The target is the phosphatidylglycerol/phosphatidylinositol transfer protein from the liver fluke Clonorchis sinensis; the sequence shown may be one domain of it. The binder is a 64-residue minibinder built from three helices. The poses, contacts and effects on binding described here are all computed predictions, not laboratory results.

Target sequence: MHLQNLLTRIMMVWMLHVTTATFYTKCNVKNARDISLISVMITPCDSIPCTLFKGEMASLDISFTANADIAAGVASAHALYGGFHIRFPHLEGNVCDFVDRSCPIVAGSIYTFTFAKVVDKQLPSTTLSIRWELRDSEGNNFICIELPLQIGEPRSSFGY

Starting binder sequence: MITDKDKEEAAKEFIEFMEKNGPDQKKALDFVRDVAKKYGLDDDVEELLLYLFLRYLVYKKKQQ

Folding the sequences together gives this model.
């Protein structure tokens, strides 16, 4: 009885850690061997797909191992639906401004790319797929991911 | 500067366009450029396109 309760609690903690992982798929890159993806995380994420709330901070964290030297360029994002690719004009920037280590990206090192922004209050609430592309200095993708997410109504300043 | 009323009207126009003409990204972009000109938003075409596209997604999901 006591050992089973402890094991059940341990398994519940492990399951909670697993449920924080963000679902994603890979898209086309120049050379798939150049990068090994470790994790993709959206914050906040309390549902599947993750809901980002208008007026609140949200972040994307991509952790990866570099297997080749990368002359990093720009990151950008697009909304995807039915073959449509609609650019988010404010979800862009130099990759090197958002990694947790100095550029250039060098083989054998682990990097975390973090992009954080307040969700635009003017966006309609809906579910969408978003594609993030991290490109090298020649404009070729070295990381490309797609993930579903929800844009939710503001959670309000107080309460209920 | 666009009002909430003008955003709502633009969304209705875009949804009608998409339903009549089918989903075609070039035609949608051209339509949004015309809407931007109508409302004096020529410098914000990409922001308007994203907004109207997301309004269309909301509309399509309600049809389920």
């Amino acid at each position: 009885m006591h050992l089973q309760n402890l094991l059940t609690r341990i398994m519940m903690v492990w399951m909670l850690h697993v449920t924080t992982a963000t679902f994603y798929t890979k898209c086309n890159v120049k050379n798939a061997r150049d990068i090994s993806l470790i994790s993709v995380m959206i914050t906040p994420c309390d549902s599947i797909p993750c809901t980002l709330f208008k007026g609140e901070m949200a972040s994307l964290d991509i952790s990866f191992t570099a297997n080749a030297d990368i002359a990093a360029g720009v990151a950008s994002a697009h909304a995807l639906y039915g073959g449509f690719h609609i650019r988010f004009p404010h979800l862009e920037g130099n990759v090197c401004d958002f990694v947790d280590r100095s550029c250039p990206i060098v083989a054998g090192s682990i990097y975390t790319f973090t992009f954080a922004k307040v969700v635009d209050k003017q966006l309609p609430s809906t579910t969408l797929s978003i594609r993030w592309e991290l490109r090298d200095s020649e404009g070729n993708n070295f990381i490309c991911i797609e993930l579903p997410l929800q844009i939710g109504e503001p959670r309000s300043s107080f309460g209920y | 500067m666009i009002t909430d009323k003008d955003k709502e009207e633009a969304a209705k126009e875009f949804i009608e366009f998409m339903e009549k003409n089918g989903p075609d990204q070039k035609k949608a972009l051209d339509f949004v450029r015309d809407v931007a000109k109508k409302y004096g938003l020529d410098d914000d075409v990409e922001e308007l396109l994203l907004y109207l596209f997301l309004r269309y997604l909301v509309y399509k999901k309600k049809q389920q």

In its modelled pose, the binder lies across strands and loops of the target, with helix 3 supplying most of the contacts. Along that helix, L49, L50, F53 and L57 cover a greasy patch formed by the target's Y81, F84, I86, F88 and L123. At one end, E46 forms a salt bridge with the target's R87 and E47 hydrogen-bonds to its H90. Towards the other end, L54 and R55 rest on P124, V58 on T126 and K61 on T127. Helix 1 adds K7, hydrogen-bonded to Q122, and M18, against F84. P23, in a loop, and Q25, at the start of helix 2, also touch F84, and Q25 hydrogen-bonds to the backbone of H85.

Each candidate below changes the template, meaning the best design so far. A candidate replaces the template only if it is predicted to bind better.

## Candidate 1: M18→Q, F53→Y, R55→L

These mutations touched helix 1 once and helix 3 twice. Together they are expected to reduce affinity strongly, so the template stayed as it was. M18 had sat on the target's F84, F53 on Y81, F84 and I86, and R55 on P124. The model could not place the new side chains reliably. One possible reason is that glutamine, more polar than methionine, suits F84 less well.

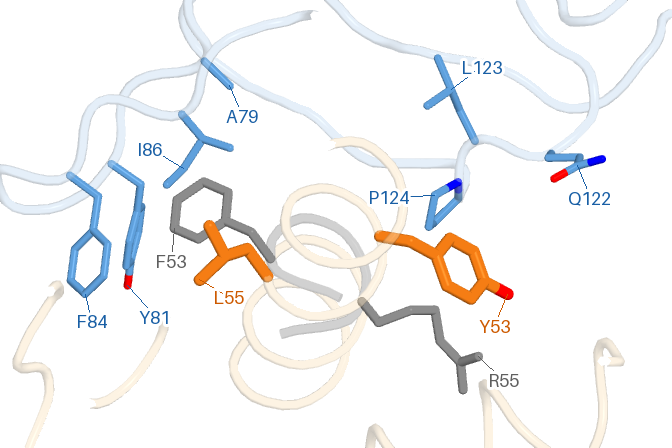
F53→Y and R55→L laid onto the template's pose, with the old side chains in gray, the new ones in orange, and target residues including Y81, F84, I86 and P124 in blue. Dashes in these pictures mark polar contacts in a single prediction; the description keeps to bonds found in a majority of the models.

## Candidate 2: L49→M, Y56→W, K61→R

All three mutations lay on helix 3. The combination is computed to be favorable, and it became the new template. M49 kept L49's contact with the target's I86. Y56 had made only slight contact with Y81, whereas W56 packed against both Y81 and F84. R61 kept K61's contact with T127 and added hydrogen bonds to T126 and to the backbone of T127. The larger aromatic surface of tryptophan probably helped, but the three effects cannot be separated.

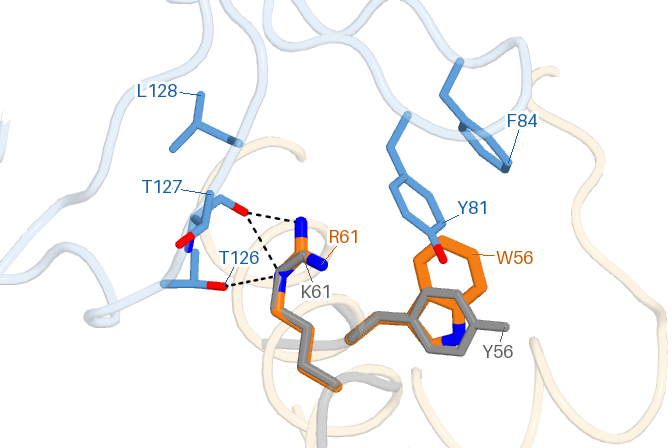
K61→R and Y56→W beside the target's Y81, F84, T126, T127 and L128.

## Candidate 3: E47→S, F53→Y

Both mutations were on helix 3. This was a far poorer predicted binder, and the template did not change. Y53 still covered the target's Y81, F84 and I86 and even gained a hydrogen bond to the backbone of Y81, while L54 picked up L128. S47, however, kept only faint contact with P89 and H90, where E47 had hydrogen-bonded to H90. Losing that acidic side chain may explain part of the drop, though the contacts alone do not account for its size.

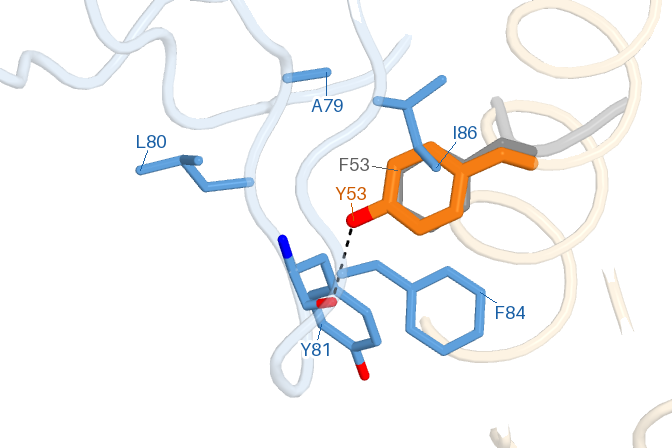
F53→Y among the target's A79, L80, Y81, F84 and I86.

## Candidate 4: E46→M, L54→F

These two helix 3 mutations are expected to reduce affinity by a wide margin, and the template was kept. E46 had paired with the target's R87 and touched P89; L54 had rested on L123 and P124. No trustworthy pose emerged for the replacements. Methionine carries no charge, so it could not restore the salt bridge, which is a likely part of the problem.

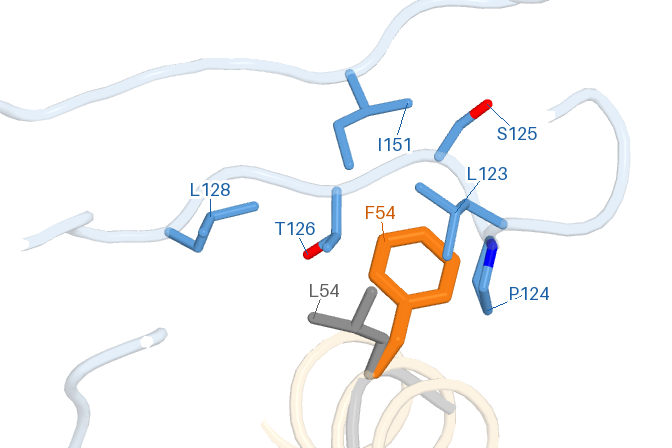
L54→F laid onto the template's pose, near target residues including L123, P124, T126 and L128.

## Candidate 5: D24→I, Q25→E, F53→N

The mutations fell in the loop before helix 2, at the start of helix 2 and in helix 3. Their combined predicted effect is strongly negative, leaving the template in place. D24 had only grazed the target's F84. Q25 had packed on F84 and I86 and hydrogen-bonded to the backbone of H85, and F53 had covered Y81, F84 and I86. The new contacts could not be modelled with confidence. Asparagine is small and polar, probably a poor substitute for an aromatic ring on this greasy patch.

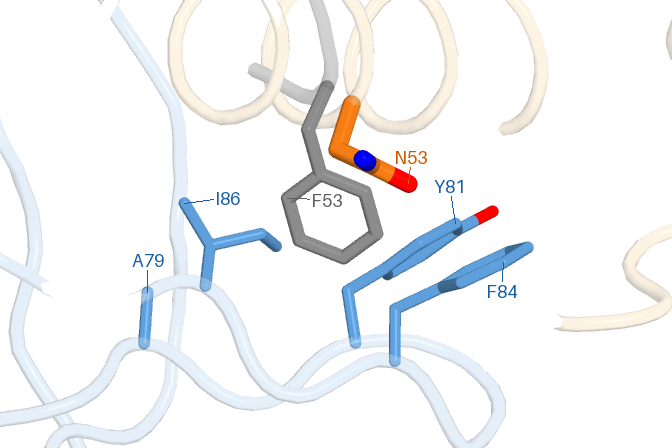
F53→N beside the target's A79, Y81, F84 and I86.

## Candidate 6: D24→L, E46→Y, M49→Q

One loop residue and two helix 3 residues changed. The set is computed to be highly unfavorable and was not carried forward. L24 touched the target's F84 as lightly as D24 had. Q49 still met I86 and Y46 still met P89, but the salt bridge from E46 to R87 was gone, and Q25 lost its contact with I86. The missing charge pair is a plausible contributor, since tyrosine is neutral.

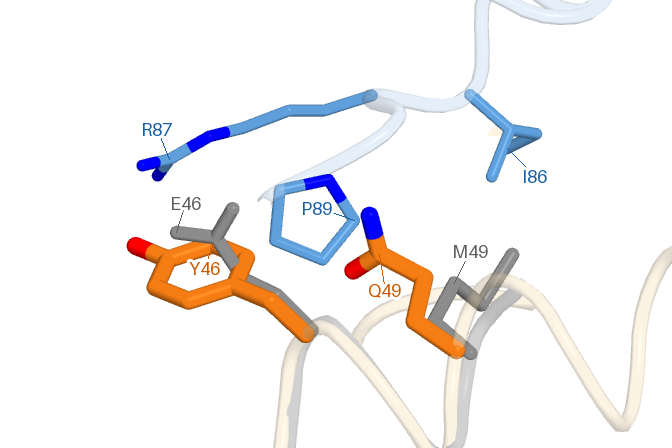
E46→Y and M49→Q near the target's I86, R87 and P89.

## Candidate 7: P23→A, R55→K, L57→K

A loop proline and two helix 3 residues were replaced. The result is a much poorer predicted binder, so the template carried on. P23 had packed on the target's F84, R55 on P124 and L57 on Y81; the replacements had no dependable placement. Swapping greasy L57 for a charged lysine probably weakened the fit against Y81.

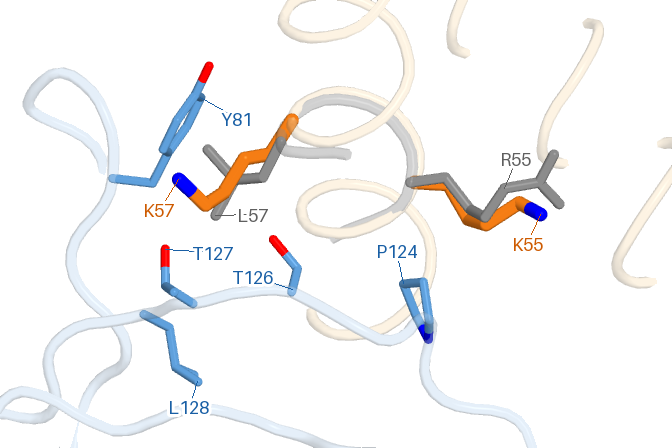
L57→K and R55→K near target residues including Y81, P124, T126 and T127.

## Candidate 8: L50→K, L57→E

Two helix 3 leucines became charged residues of opposite sign. The predicted effect is negative and large, and the template held. L50 had been buried against the target's I86, F88 and L123, and L57 against Y81. The model gave no reliable view of what followed. Charge placed against such hydrophobic neighbors is the likely fault.

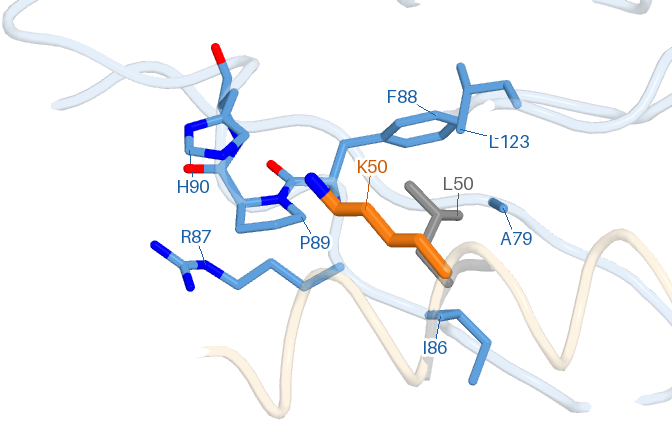
L50→K laid onto the template's pose, near target residues including I86, F88 and L123.

## Candidate 9: P23→A, A28→I

The first mutation was in the loop and the second in helix 2. Together they are expected to reduce affinity greatly, so neither was kept. A23 still touched the target's F84, and I28 packed on it more fully than A28 had. Elsewhere, M18 lost F84, while Q25 lost both I86 and its hydrogen bond to the backbone of H85. The bulkier isoleucine may have displaced these neighbors.

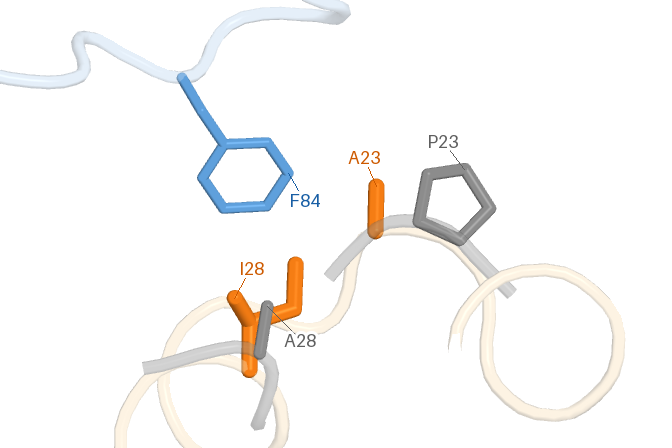
P23→A and A28→I beside the target's F84.

## Candidate 10: E47→S, W56→D

Both positions were on helix 3. The pair is computed to be very unfavorable, and the template remained. E47 had hydrogen-bonded to the target's H90, and W56 had packed on Y81 and F84. The new arrangement could not be predicted securely. Aspartate is small and charged, so it probably cannot replace tryptophan's aromatic surface.

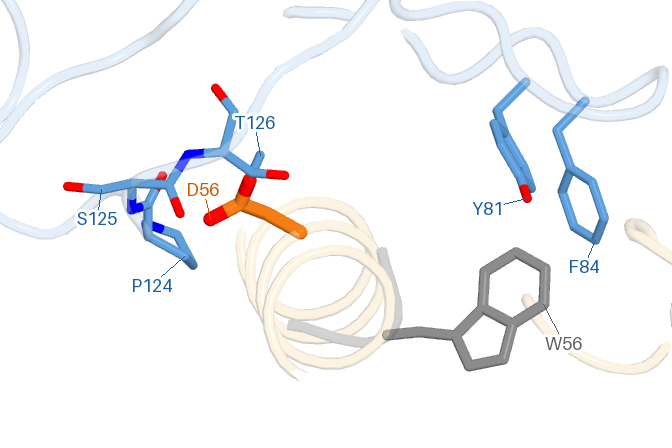
W56→D laid onto the template's pose, near target residues including Y81, F84 and P124.

## Candidate 11: Q25→S, E46→G, R61→V

This candidate altered helix 2 once and helix 3 twice. It was a far poorer predicted binder, and the template stood. Q25 had reached F84, I86 and the backbone of H85 on the target; E46 had paired with R87; R61 had hydrogen-bonded to T126 and the backbone of T127. None of the replacements could be positioned with certainty. Glycine and valine have no polar side-chain group, so the interactions of E46 and R61 were probably lost.

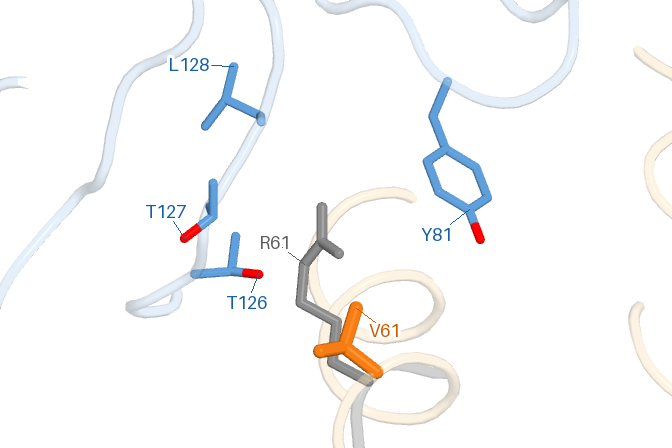
R61→V laid onto the template's pose, near the target's Y81, T126, T127 and L128.

## Candidate 12: M49→F, L54→Y, R61→D

Three helix 3 residues changed. Their joint predicted effect is strongly negative, so the template was retained. M49 had met the target's I86, L54 had met L123 and P124, and R61 had held T126 and T127. The modelled pose was too uncertain to show what replaced those contacts. Aspartate is shorter than arginine and opposite in charge, so it is unlikely to do the same job.

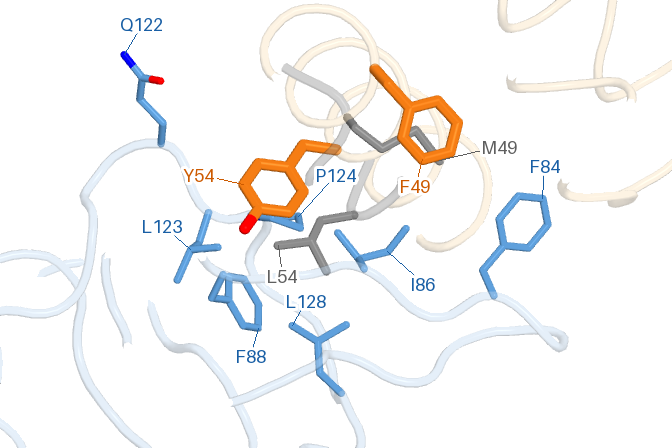
L54→Y and M49→F near target residues including I86, F88, L123 and P124.

## Candidate 13: Q25→D, R61→F

One mutation opened helix 2 and the other sat late in helix 3. The pair is expected to reduce affinity severely, and the template was unchanged. Q25 had packed on the target's F84 and I86 and bonded to the backbone of H85; R61 had bonded to T126 and the backbone of T127. The model settled on no clear pose. Phenylalanine's side chain cannot form arginine's hydrogen bonds, a probable cost.

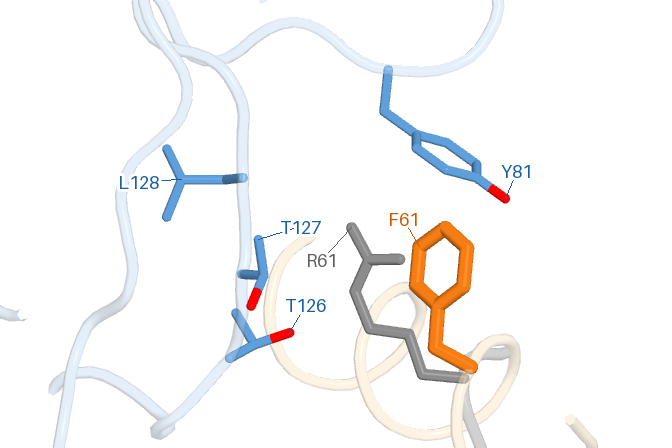
R61→F laid onto the template's pose, near the target's Y81, T126, T127 and L128.

## Candidate 14: D24→I, R55→N

The mutations were in the loop and in helix 3. This combination is computed to be far less favorable than the template, which was kept. I24 still only brushed the target's F84, and N55 still rested on P124. V58 gained P124, but Y51 lost it and Q25 lost I86. These modest shifts do not fully explain so large a predicted drop.

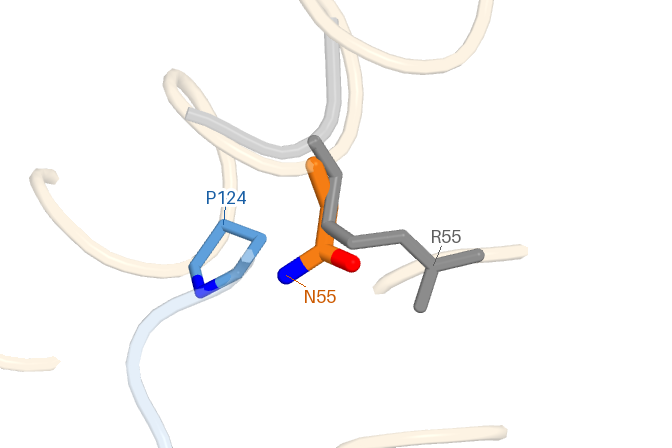
R55→N beside the target's P124.

## Candidate 15: Q25→I, E46→M, K60→R

One helix 2 residue and two helix 3 residues changed. The outcome was a much poorer predicted binder, and the template stayed. Q25 had bonded to the backbone of the target's H85, E46 had paired with R87, and K60 had only skimmed Y81. The replacements could not be placed confidently. Isoleucine and methionine cannot supply the lost hydrogen bond and charge, which probably mattered.

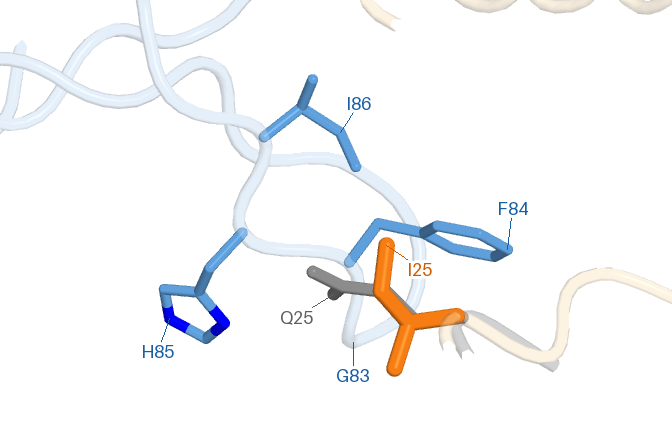
Q25→I laid onto the template's pose, near the target's G83, F84, H85 and I86.

## Candidate 16: L57→V, V58→A

These neighbors on helix 3 were both trimmed. The predicted effect is positive, and the pair entered the template. V57 kept the target's Y81 and added T126. V58 had packed on T126, whereas A58 met it through a backbone hydrogen bond. K60 and R61 both gained Y81, although R61 gave up its hydrogen bond to T126. Smaller side chains may have allowed a closer fit here, but the two mutations were not tested apart.

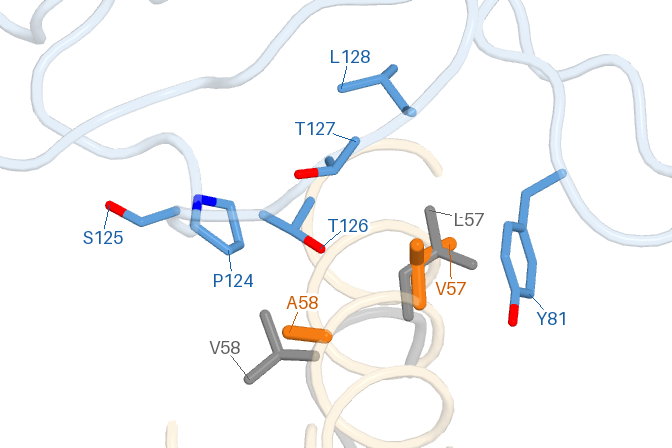
L57→V and V58→A near target residues including Y81, P124, T126 and T127.

## Candidate 17: K7→Y, F53→W

The mutations were on helix 1 and helix 3. The pair is expected to reduce affinity sharply, so the template was not replaced. Y7 exchanged K7's hydrogen bond to the target's Q122 for one to that residue's backbone. W53 kept A79, Y81, F84 and I86 and added L80. Around them, E46 lost P89, L50 lost L123, and Y51 traded P124 for L123 and a hydrogen bond to D120. E47 also came close to D120, a like charge. Tryptophan's extra bulk may have shifted the helix's other contacts.

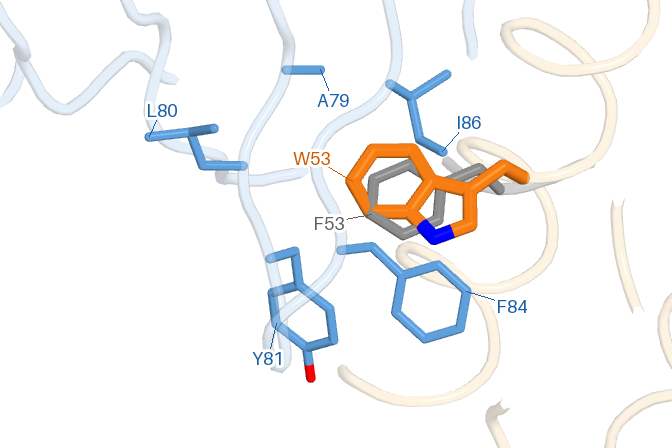
F53→W among the target's A79, L80, Y81, F84 and I86.

## Candidate 18: R33→K, D42→E, E47→D

The changes were in helix 2, a loop and helix 3, and each preserved charge. The candidate is predicted to bind about as well as the template, which therefore stayed. Positions 33 and 42 made no lasting contact with the target before or after. D47 kept both the packing and the hydrogen bond to the target's H90, consistent with an acid being what matters there.

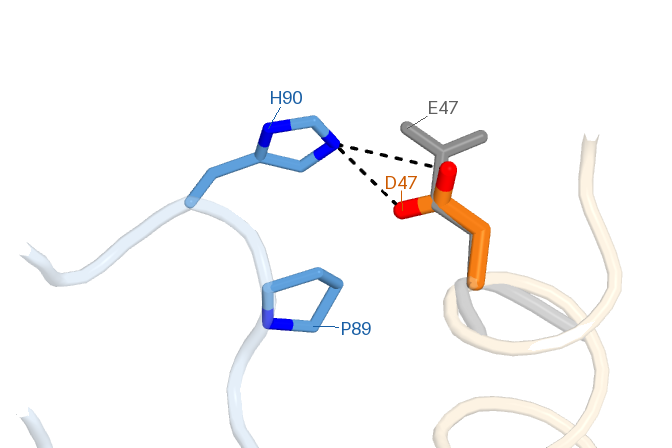
E47→D beside the target's P89 and H90.

## Where the template ended

The best predicted binder overall was candidate 16, which differs from the starting design by L49→M, Y56→W, L57→V, V58→A and K61→R. It is computed to bind better than the start, with a confidently modelled interface.

Final binder sequence: MITDKDKEEAAKEFIEFMEKNGPDQKKALDFVRDVAKKYGLDDDVEELMLYLFLRWVAYKRKQQ

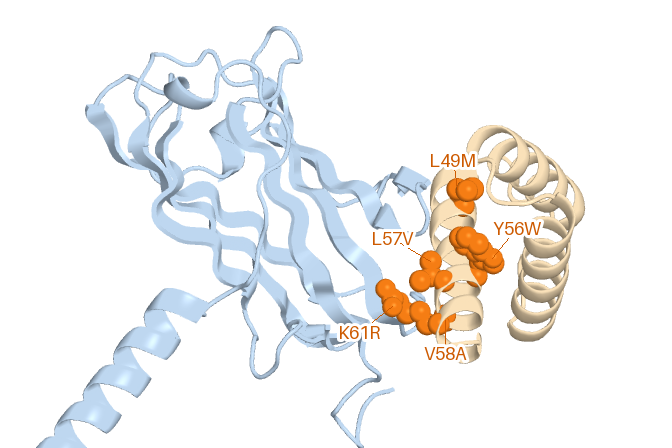
The whole final complex, with the target in pale blue, the binder in pale orange, and the side chains that differ from the start shown as orange spheres.

## What this target wants from a binder

The predictions favor a helix that lays a greasy face over the target's Y81, F84, I86, F88 and L123. Positions 49, 50, 53 and 57 carry it. Methionine served at 49, leucine at 50, phenylalanine at 53 and valine at 57. Candidates with charge at 50 or 57, or with tyrosine, asparagine or tryptophan at 53, all fared much worse. At 56, a broad aromatic such as tryptophan looks suited to Y81 and F84, and aspartate does not.

Polar contacts frame this patch. Position 46 appears to need an acid to face the target's R87: every candidate that removed its charge dropped sharply. Position 47 also seems to want an acid for H90, with aspartate tolerated and serine not. Glutamine at 25 pairs with the backbone of H85, and no candidate that replaced it held up. Arginine at 61 suits the T126 and T127 edge better than valine, phenylalanine or aspartate appeared to, while a small residue at 58 lets the backbone meet T126.

It also looks wise to leave P23, D24, L54 and R55 alone, since every candidate that changed them was predicted to be far worse. Mutations always came in groups, however, so these lessons are patterns across combinations, not proven effects of single residues.